User: The target is a fibronectin type III domain-containing protein from Methylobacterium.

Target sequence: MQLKPNMTVIEGQAKSVDPAPDGWGETVEFAVEQSGPADGYSDFLKASPGSTVTMFTAEPGTVQPGLSYTVTASVLGGPTGERVVLQDVKAKDR

Starting antibody Fv, numbered sequentially along each chain: VH: QVQLQQSGPGLVKPSGTLSLTCAVSGASSSSKLRISWVRQSPGRGLEWIGGILSSGKTKYSPSLKSRVTMSVDQPKNQFSLHLTSVTAADTAVYYCARRRLSRQYWGQGTLVTVSS VL: DIQLTQSPSSLSVSVGDRVTITCRASQAIDSFFAWYQQKPGKAPKLLLYAVNILESGVPSRFSGSGSGTDFTLTISSLQPEDFATYYCQHYFGLSFFGGGTKVEIK

Predicted starting complex, target first:
């Protein structure tokens, strides 16, 4: 199955951080304040304000619990199903 | 801006140990980094050797695991590669690369020649 | 362990041609998949990650597709600066590279 290019911009707060299944990274529970497509991409997440998105990050220490961020994320498919992957972290503006 | 600067000898005798260092600048000593080592030879192309976190946690390529070790001097953000019992087949350009999320950013490369 | 087999190993093409490079995995893999461009004497440069997401600054003539075992890099209209060797990579936990595809200007 081929997924179309997708990337979502999410503003919100990291609630928890746990070890990820790749043996290197972290799984982040991210509480959504705002969400929408990145310019030029589809939004496969369609995360509602107030919901929580579970994201994988390949780089440990990218986010800390309790802090707010603007991030970009993509849905990636594979033989074990779909996973939301944190692609970049942007500091909160203002 | 984070930069990766490689150093180490370019010539190693057979059966000796290849030792390289990757110094990461532009990041604080408290930064959590993930560094990969990759080599490239004319006959095999790019080959992942392994990776290491600032915490010292490592993963190695199964084909090289018995001969490779990696370490970090975290206060200096210096990452080291050691490959033992080298032969002519280990002649290659060696790269360190920073893994950032889903991507890798590369150092300048170091040609290491194993010469009898 | 996962093996990535690129084809073709080399191409001789003209400016303006559409170029297609394939990478086949020995078993089905997740979409942790990247393409790199490497010019002589330089480190590899990331073009695409997550199968089909362009790295910043990469021209839109580059695109990626695929899933499972079959992945493709396409250059829609080859430019003179696209002469290079291209590598695929799977990067989940351990990392594996394809053998490379040399694209030569005819």
């Amino acid at each position: 199955m081929q997924l179309k290019p997708n990337m979502t911009v999410i503003e919100g707060q990291a609630k928890s951080v746990d070890p990820a299944p790749d043996g290197w990274g972290e799984t982040v529970e991210f509480a959504v304040e705002q969400s929408g497509p990145a310019d030029g991409y589809s939004d496969f997440l369609k995360a509602s304000p107030g919901s929580t998105v579970t994201m994988f990050t390949a780089e440990p220490g990218t986010v800390q619990p309790g802090l707010s961020y603007t991030v970009t994320a993509s849905v990636l498919g594979g033989p074990t199903g779909e996973r939301v992957v944190l692609q970049d972290v942007k500091a909160k503006d203002r | 801006q984070v930069q990766l600067q490689q150093s180490g000898p370019g010539l190693v005798k057979p059966s000796g140990t290849l030792s390289l260092t990757c110094a990461v600048s532009g990041a604080s000593s408290s930064s959590k980094l993930r560094i990969s080592w990759v080599r490239q030879s004319p006959g095999r192309g790019l080959e992942w050797i392994g990776g290491i976190l600032s915490s010292g946690k490592t993963k190695y390529s199964p084909s090289l695991k018995s001969r490779v070790t990696m370490s970090v001097d975290q206060p200096k953000n210096q990452f080291s590669l050691h490959l033992t019992s080298v032969t002519a087949a280990d002649t290659a350009v060696y790269y360190c690369a920073r893994r950032r999320l889903s991507r890798q950013y590369w150092g300048q490369g170091t040609l290491v020649t194993v010469s009898s | 362990d996962i093996q990535l087999t690129q084809s073709p190993s080399s191409l001789s093409v003209s400016v303006g041609d559409r170029v297609t490079i394939t990478c086949r995995a020995s078993q089905a893999i997740d979409s942790f998949f990247a393409w790199y461009q490497q010019k002589p004497g330089k480190a590899p440069k990331l073009l695409l990650y997550a199968v089909n997401i362009l790295e910043s600054g990469v021209p839109s003539r580059f695109s990626g597709s695929g899933s499972g075992t079959d992945f493709t890099l396409t250059i829609s209209s080859l430019q003179p600066e696209d002469f290079a060797t291209y590598y695929c990579q799977h990067y989940f936990g351990l990392s594996f590279f394809g053998g490379g595809t040399k694209v030569e200007i005819k």

Model: The structures and binding effects, however plausible, are all computed rather than measured.

User: Is the heavy S102R/light I53T variant worse at binding than the starting design, our reference?

Model: Yes, it is predicted to be far worse. In the reference, heavy Ser102 in CDR-H3 hydrogen-bonds to target Gln87, and light Ile53 in CDR-L2 rests against target Met7. The variant cannot be placed reliably. A bulky arginine may crowd the site, or threonine may weaken a hydrophobic contact. Both mutations are dropped.

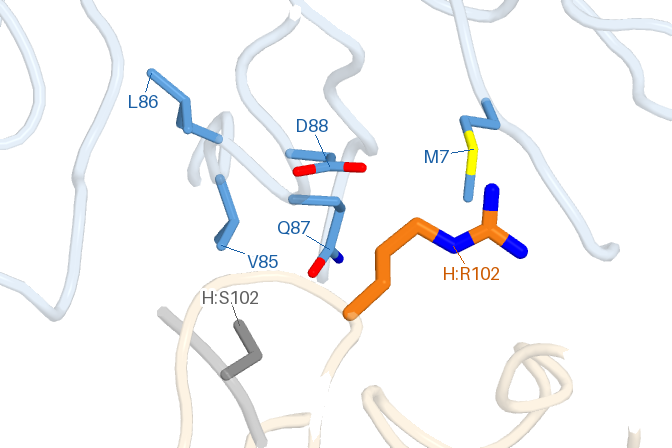
Heavy S102R is overlaid on the reference pose near target Gln87 and Asp88, with the old side chain gray, the new one orange and target residues blue. Dashes in these pictures mark polar contacts in a single prediction; the text follows the consensus of the predictions, so the two can differ.

User: Would light I53L/E55Q likely compromise the antibody's hold?

Model: Unlikely; the hold is predicted to tighten, and this becomes the reference. Light Leu53 keeps the contact with target Met7 and also reaches target Pro5 and Gln87. Elsewhere, heavy Lys32 gains a salt bridge to target Glu26. Light position 55 makes no lasting contact before or after, so a better-fitting leucine is the likelier cause, though it is not tested alone.

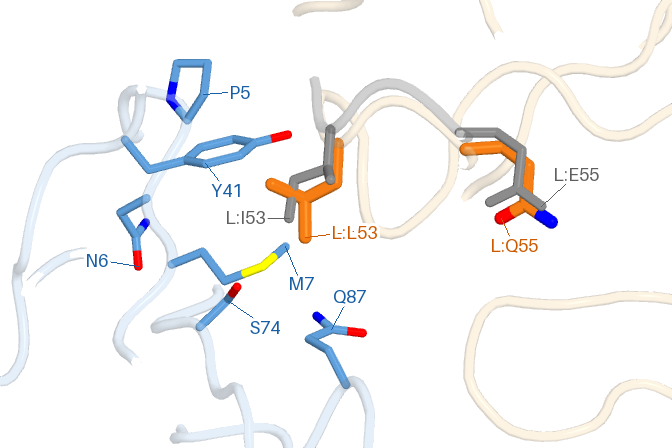
Light I53L/E55Q is shown with target Pro5, Met7, Tyr41 and Gln87.

User: True or false: light F32K/F92I would outperform the reference.

Model: False, it is expected to underperform badly, and is discarded. Light Phe32 and Phe92 both lie against target Phe56 and Arg83, and the variant has no trustworthy pose. Lysine plausibly suits this patch poorly, bringing a positive charge beside an arginine and hydrophobic side chains.

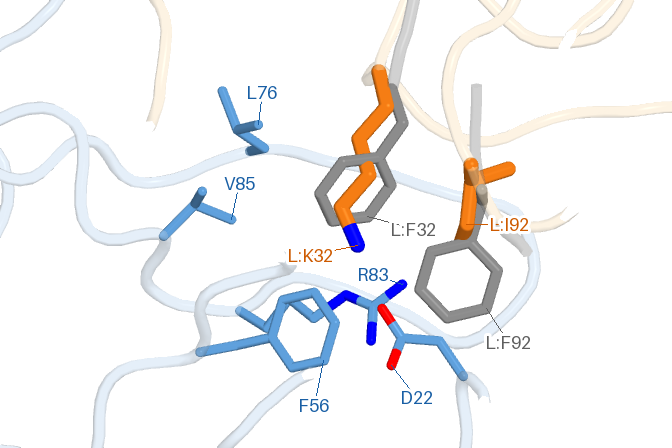
Light F32K/F92I is shown with target Asp22, Phe56, Arg83 and Val85.

User: Where does light S31G land relative to the reference?

Model: Above it in the predictions, so it is carried forward. Light Ser31 in CDR-L1 touches target Leu76 and bonds to the backbone of target Gly77 through both side chain and backbone. Glycine keeps only the backbone bond, while light Phe32 now meets target Leu76. Removing the side chain may let the loop settle more comfortably.

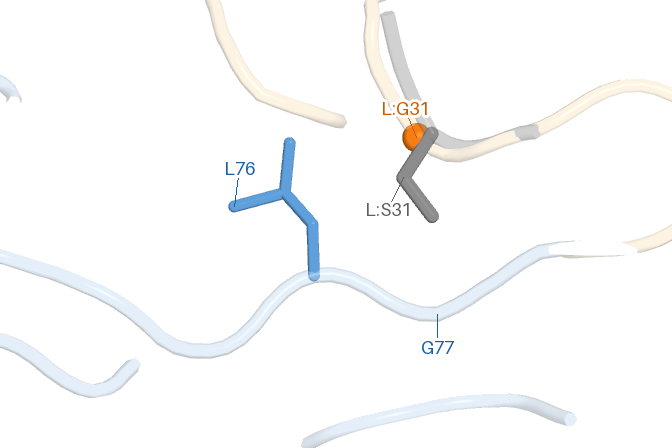
Light S31G is shown beside target Leu76 and Gly77.

User: Does light D30E/F92L improve binding, or is it a liability?

Model: It improves predicted binding and becomes the reference. Light Asp30 only grazes the target loop around Gly78, whereas the longer Glu30 lies against it and forms a salt bridge with target Arg83. Light Leu92 in CDR-L3 keeps the contact with target Phe56 but gives up target Asp22 and Arg83. The charge pair may outweigh that loss, but neither mutation can be credited alone.

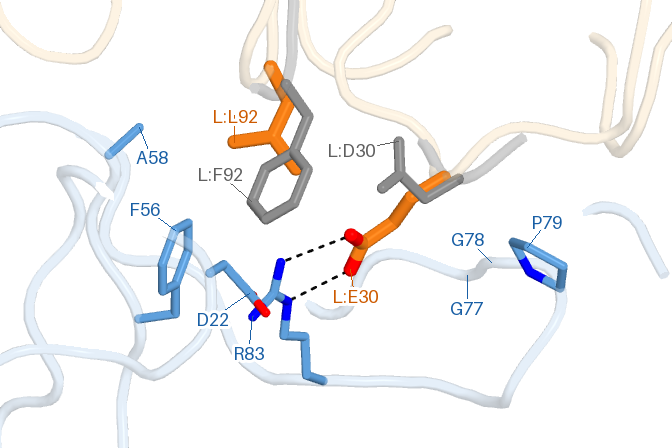
Light D30E/F92L is shown with target Phe56, Gly78 and Arg83.

User: Is heavy G51P/light Y49T worse at binding than the reference?

Model: Yes, it is computed to be worse, so the reference stands. Heavy Pro51 presses on target Trp24, which glycine hardly reaches, but light Thr49 nearly loses the framework tyrosine's contact with target Gln87. Heavy Leu53 also leaves target Pro60. Threonine may be too short, or proline may distort CDR-H2.

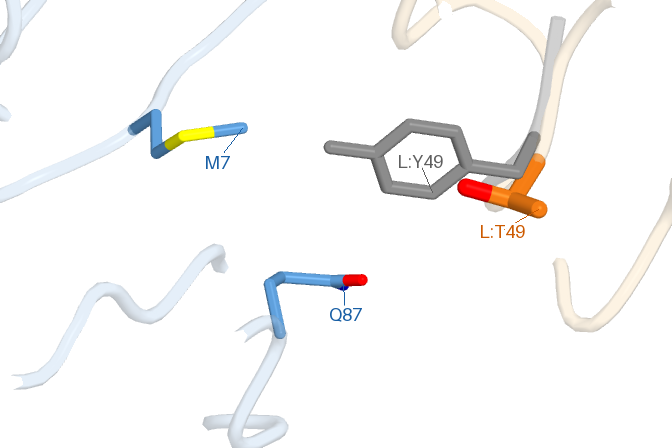
Light Y49T is shown with target Met7 and Gln87.

User: Would heavy L53V/L101N likely compromise the hold?

Model: Unlikely; the modelled hold stays about the same, and neither is adopted. Heavy Val53 retains target Trp24 but loses Pro60. Heavy Leu101 spreads across target Glu59, Thr62 and the strand from Leu86 to Val89. Asparagine covers less but hydrogen-bonds to target Thr57 and the Leu86 backbone, which may compensate.

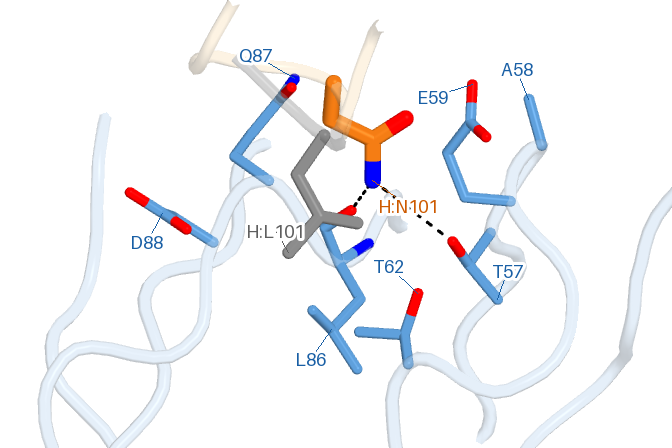
Heavy L101N is shown with target Thr57, Leu86 and Gln87.

User: True or false: heavy L53I/R100K would outperform the reference.

Model: False, the two are predicted to roughly tie, so the reference stays. Heavy Ile53 also keeps target Trp24 and loses Pro60. Heavy position 100 only skims the target with either basic residue, and heavy Lys59 gains a salt bridge to target Asp22. These conservative swaps appear tolerated.

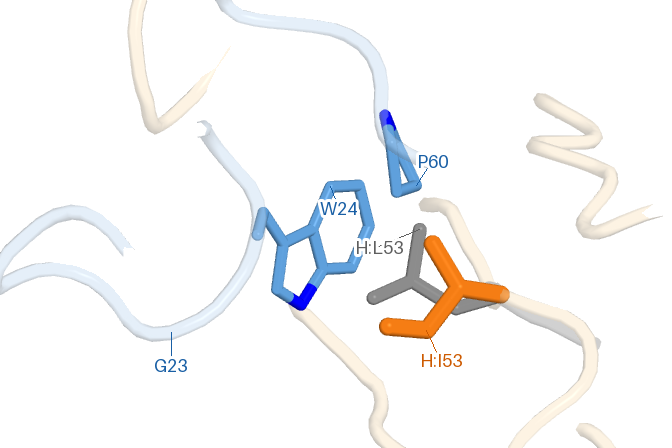
Heavy L53I is shown with target Gly23, Trp24 and Pro60.

User: Where does heavy L101R/light F32Q land?

Model: Far below the reference in the predictions, and it is rejected. No dependable pose emerges. Heavy Leu101 normally covers the target surface around Leu86, and light Phe32 sits on target Phe56, Leu76 and Val85. Charged or polar replacements probably sacrifice that packing, though either could be responsible.

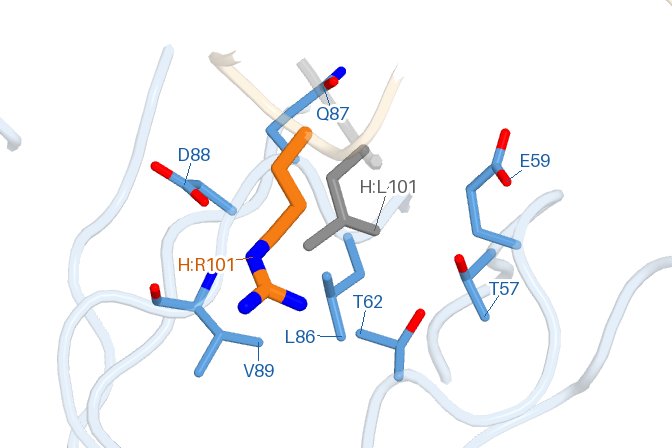
Heavy L101R is overlaid on the reference pose near target Glu59, Thr62 and Leu86.

User: Does heavy S102L/light E30D improve binding, or is it a liability?

Model: Neither; it is predicted to be about neutral and is not kept. Heavy Leu102 trades a backbone bond to target Gln87 for contact with target Asp88. Light Asp30 packs less than glutamate but still pairs with target Arg83, suggesting that charge matters more than length there.

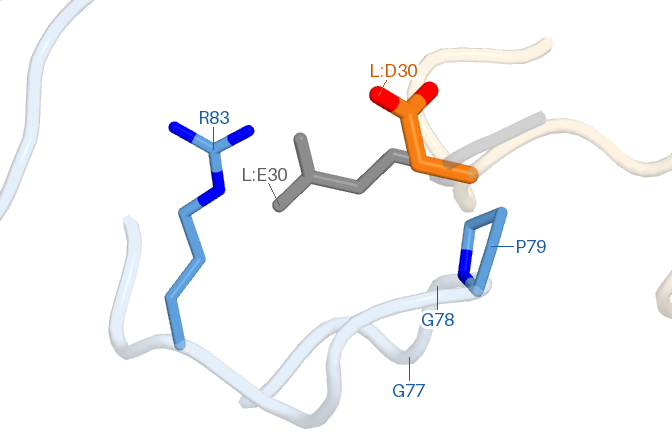
Light E30D is shown with target Gly78 and Arg83.

User: Is heavy K57S/L101Y worse at binding than the reference?

Model: No, it is predicted to be better, and takes over as the reference. Heavy Tyr101 preserves leucine's broad packing while adding hydrogen bonds to target Thr57 and Thr62 and, through its backbone, Glu59. A ring tipped with a hydroxyl seems suited to this partly polar site. Heavy Ser57 may contribute too, since it touches and hydrogen-bonds to target Trp24, which the lysine only brushes.

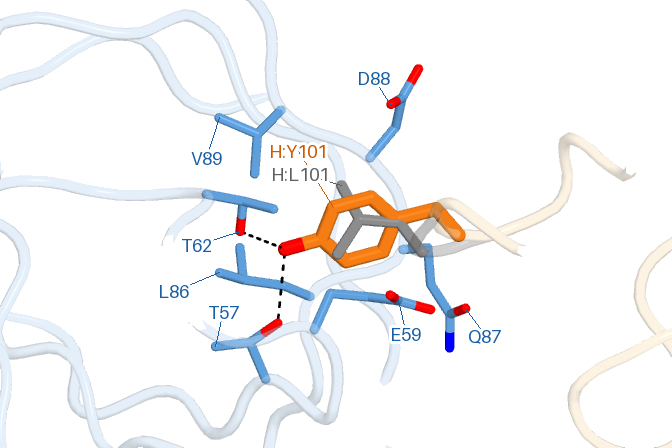
Heavy L101Y is shown with target Thr57, Glu59, Thr62 and Leu86.

User: Would heavy R100N/light E30T likely compromise the hold?

Model: Yes, the predicted hold weakens greatly, and both are dropped. Light Thr30 loses the salt bridge to target Arg83, and the antibody shifts, bringing that residue to target Leu76 and Gln87. Heavy Ser57 also loses its bond to target Trp24. Heavy position 100 remains peripheral, so the missing acid is the likelier culprit, though this round cannot separate them.

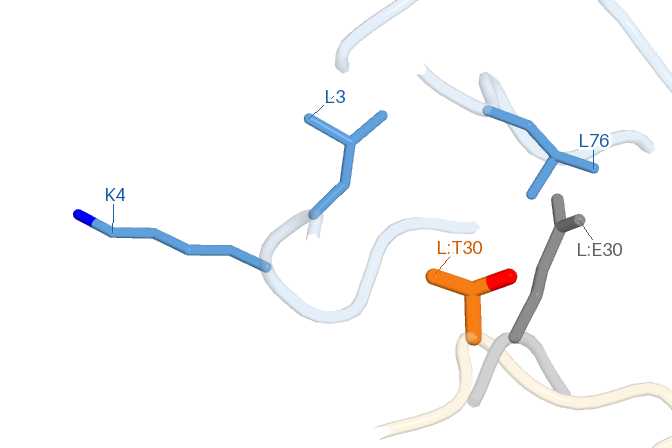
Light E30T is shown near target Leu3, Lys4 and Leu76, with the old binder overlaid on the new pose.

User: True or false: heavy K59N/Y101N would outperform the reference.

Model: False, it is expected to underperform, leaving the reference unchanged. Heavy Asn101 keeps the backbone bond to target Glu59 but loses the bonds to target Thr57 and Thr62 and most of tyrosine's packing. Heavy Asn59 holds target Trp24 but releases Gly23. Asparagine may be enough to replace leucine at heavy position 101, yet fall short of tyrosine.

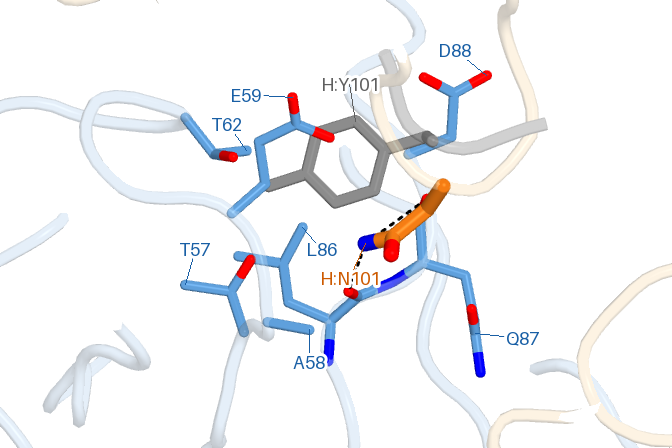
Heavy Y101N is shown with target Thr57, Glu59, Thr62 and Gln87.

User: Where does heavy Y101W/light I29V land?

Model: Below the reference in computed binding, so it is set aside. Heavy Trp101 covers much the same surface as tyrosine but lacks its hydrogen bonds. Light position 29 is marginal to the interface either way. This suggests that aromatic bulk alone cannot replace tyrosine's polar contacts.

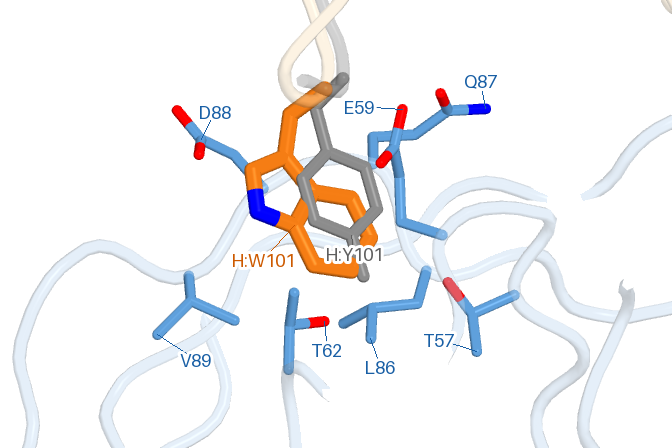
Heavy Y101W is shown with target Thr57, Glu59, Thr62 and Leu86.

User: Does heavy I52L/light A50Y improve binding, or is it a liability?

Model: It is a large predicted liability and is not kept. Light Ala50 touches target Leu76; tyrosine also reaches target Val85 and Gln87 and bonds to the Leu86 backbone. However, light Gly31 loses its bond to target Gly77, light Leu53 leaves target Met7, and heavy Arg103 loses its salt bridge to target Asp88. Heavy position 52 hardly meets the target either way, so the large ring may be prying the interface apart.

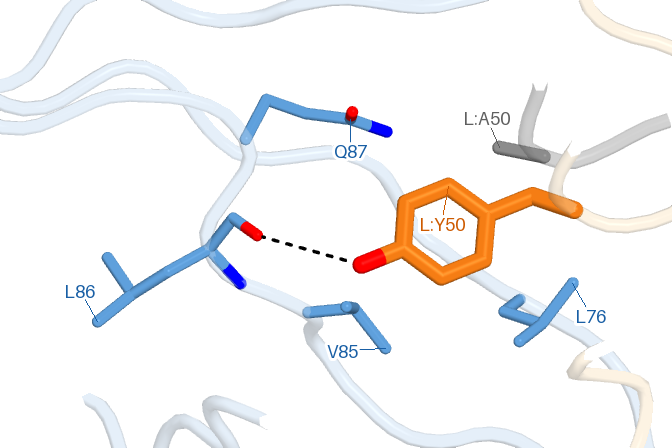
Light A50Y is shown with target Leu76, Val85, Leu86 and Gln87.

User: Which design is best overall?

Model: The one carrying heavy K57S/L101Y and light D30E/S31G/I53L/E55Q/F92L. It is predicted to bind far better than the start, with a confidently modelled interface.

Its sequence is: VH: QVQLQQSGPGLVKPSGTLSLTCAVSGASSSSKLRISWVRQSPGRGLEWIGGILSSGSTKYSPSLKSRVTMSVDQPKNQFSLHLTSVTAADTAVYYCARRRYSRQYWGQGTLVTVSS VL: DIQLTQSPSSLSVSVGDRVTITCRASQAIEGFFAWYQQKPGKAPKLLLYAVNLLQSGVPSRFSGSGSGTDFTLTISSLQPEDFATYYCQHYLGLSFFGGGTKVEIK

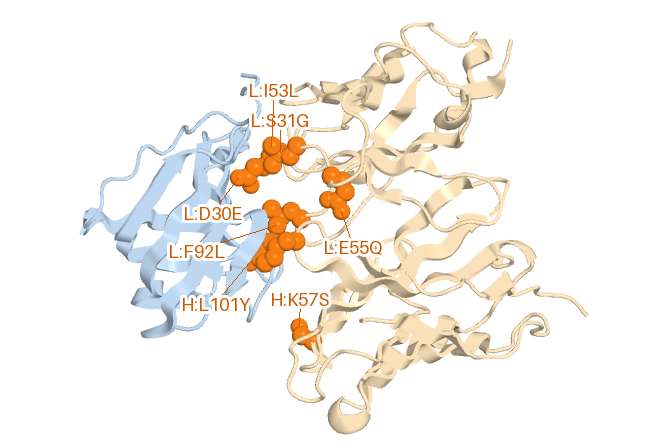
The whole final complex shows the target in pale blue and the binder in pale orange, with side chains that differ from the start as orange spheres.

User: What does this target want from a binder?

Model: On the heavy chain, the predictions favor tyrosine at position 101, packing along target Leu86 to Val89 while bonding to target Thr57 and Thr62. Around target Trp24, they favor a small polar residue at heavy 57 and accept several aliphatic ones at heavy 53.

On the light chain, they favor an acid at 30 for target Arg83, glycine at 31 against target Gly77, Phe32 and a hydrophobic residue at 92 for target Phe56, and leucine at 53 for target Met7.

They disfavor charged or polar residues at light 32, losing the acid at light 30, shrinking light Tyr49, enlarging light Ala50, and arginine at heavy 101 or 102. Only light S31G is tested alone, so the other preferences are inferences from paired mutations.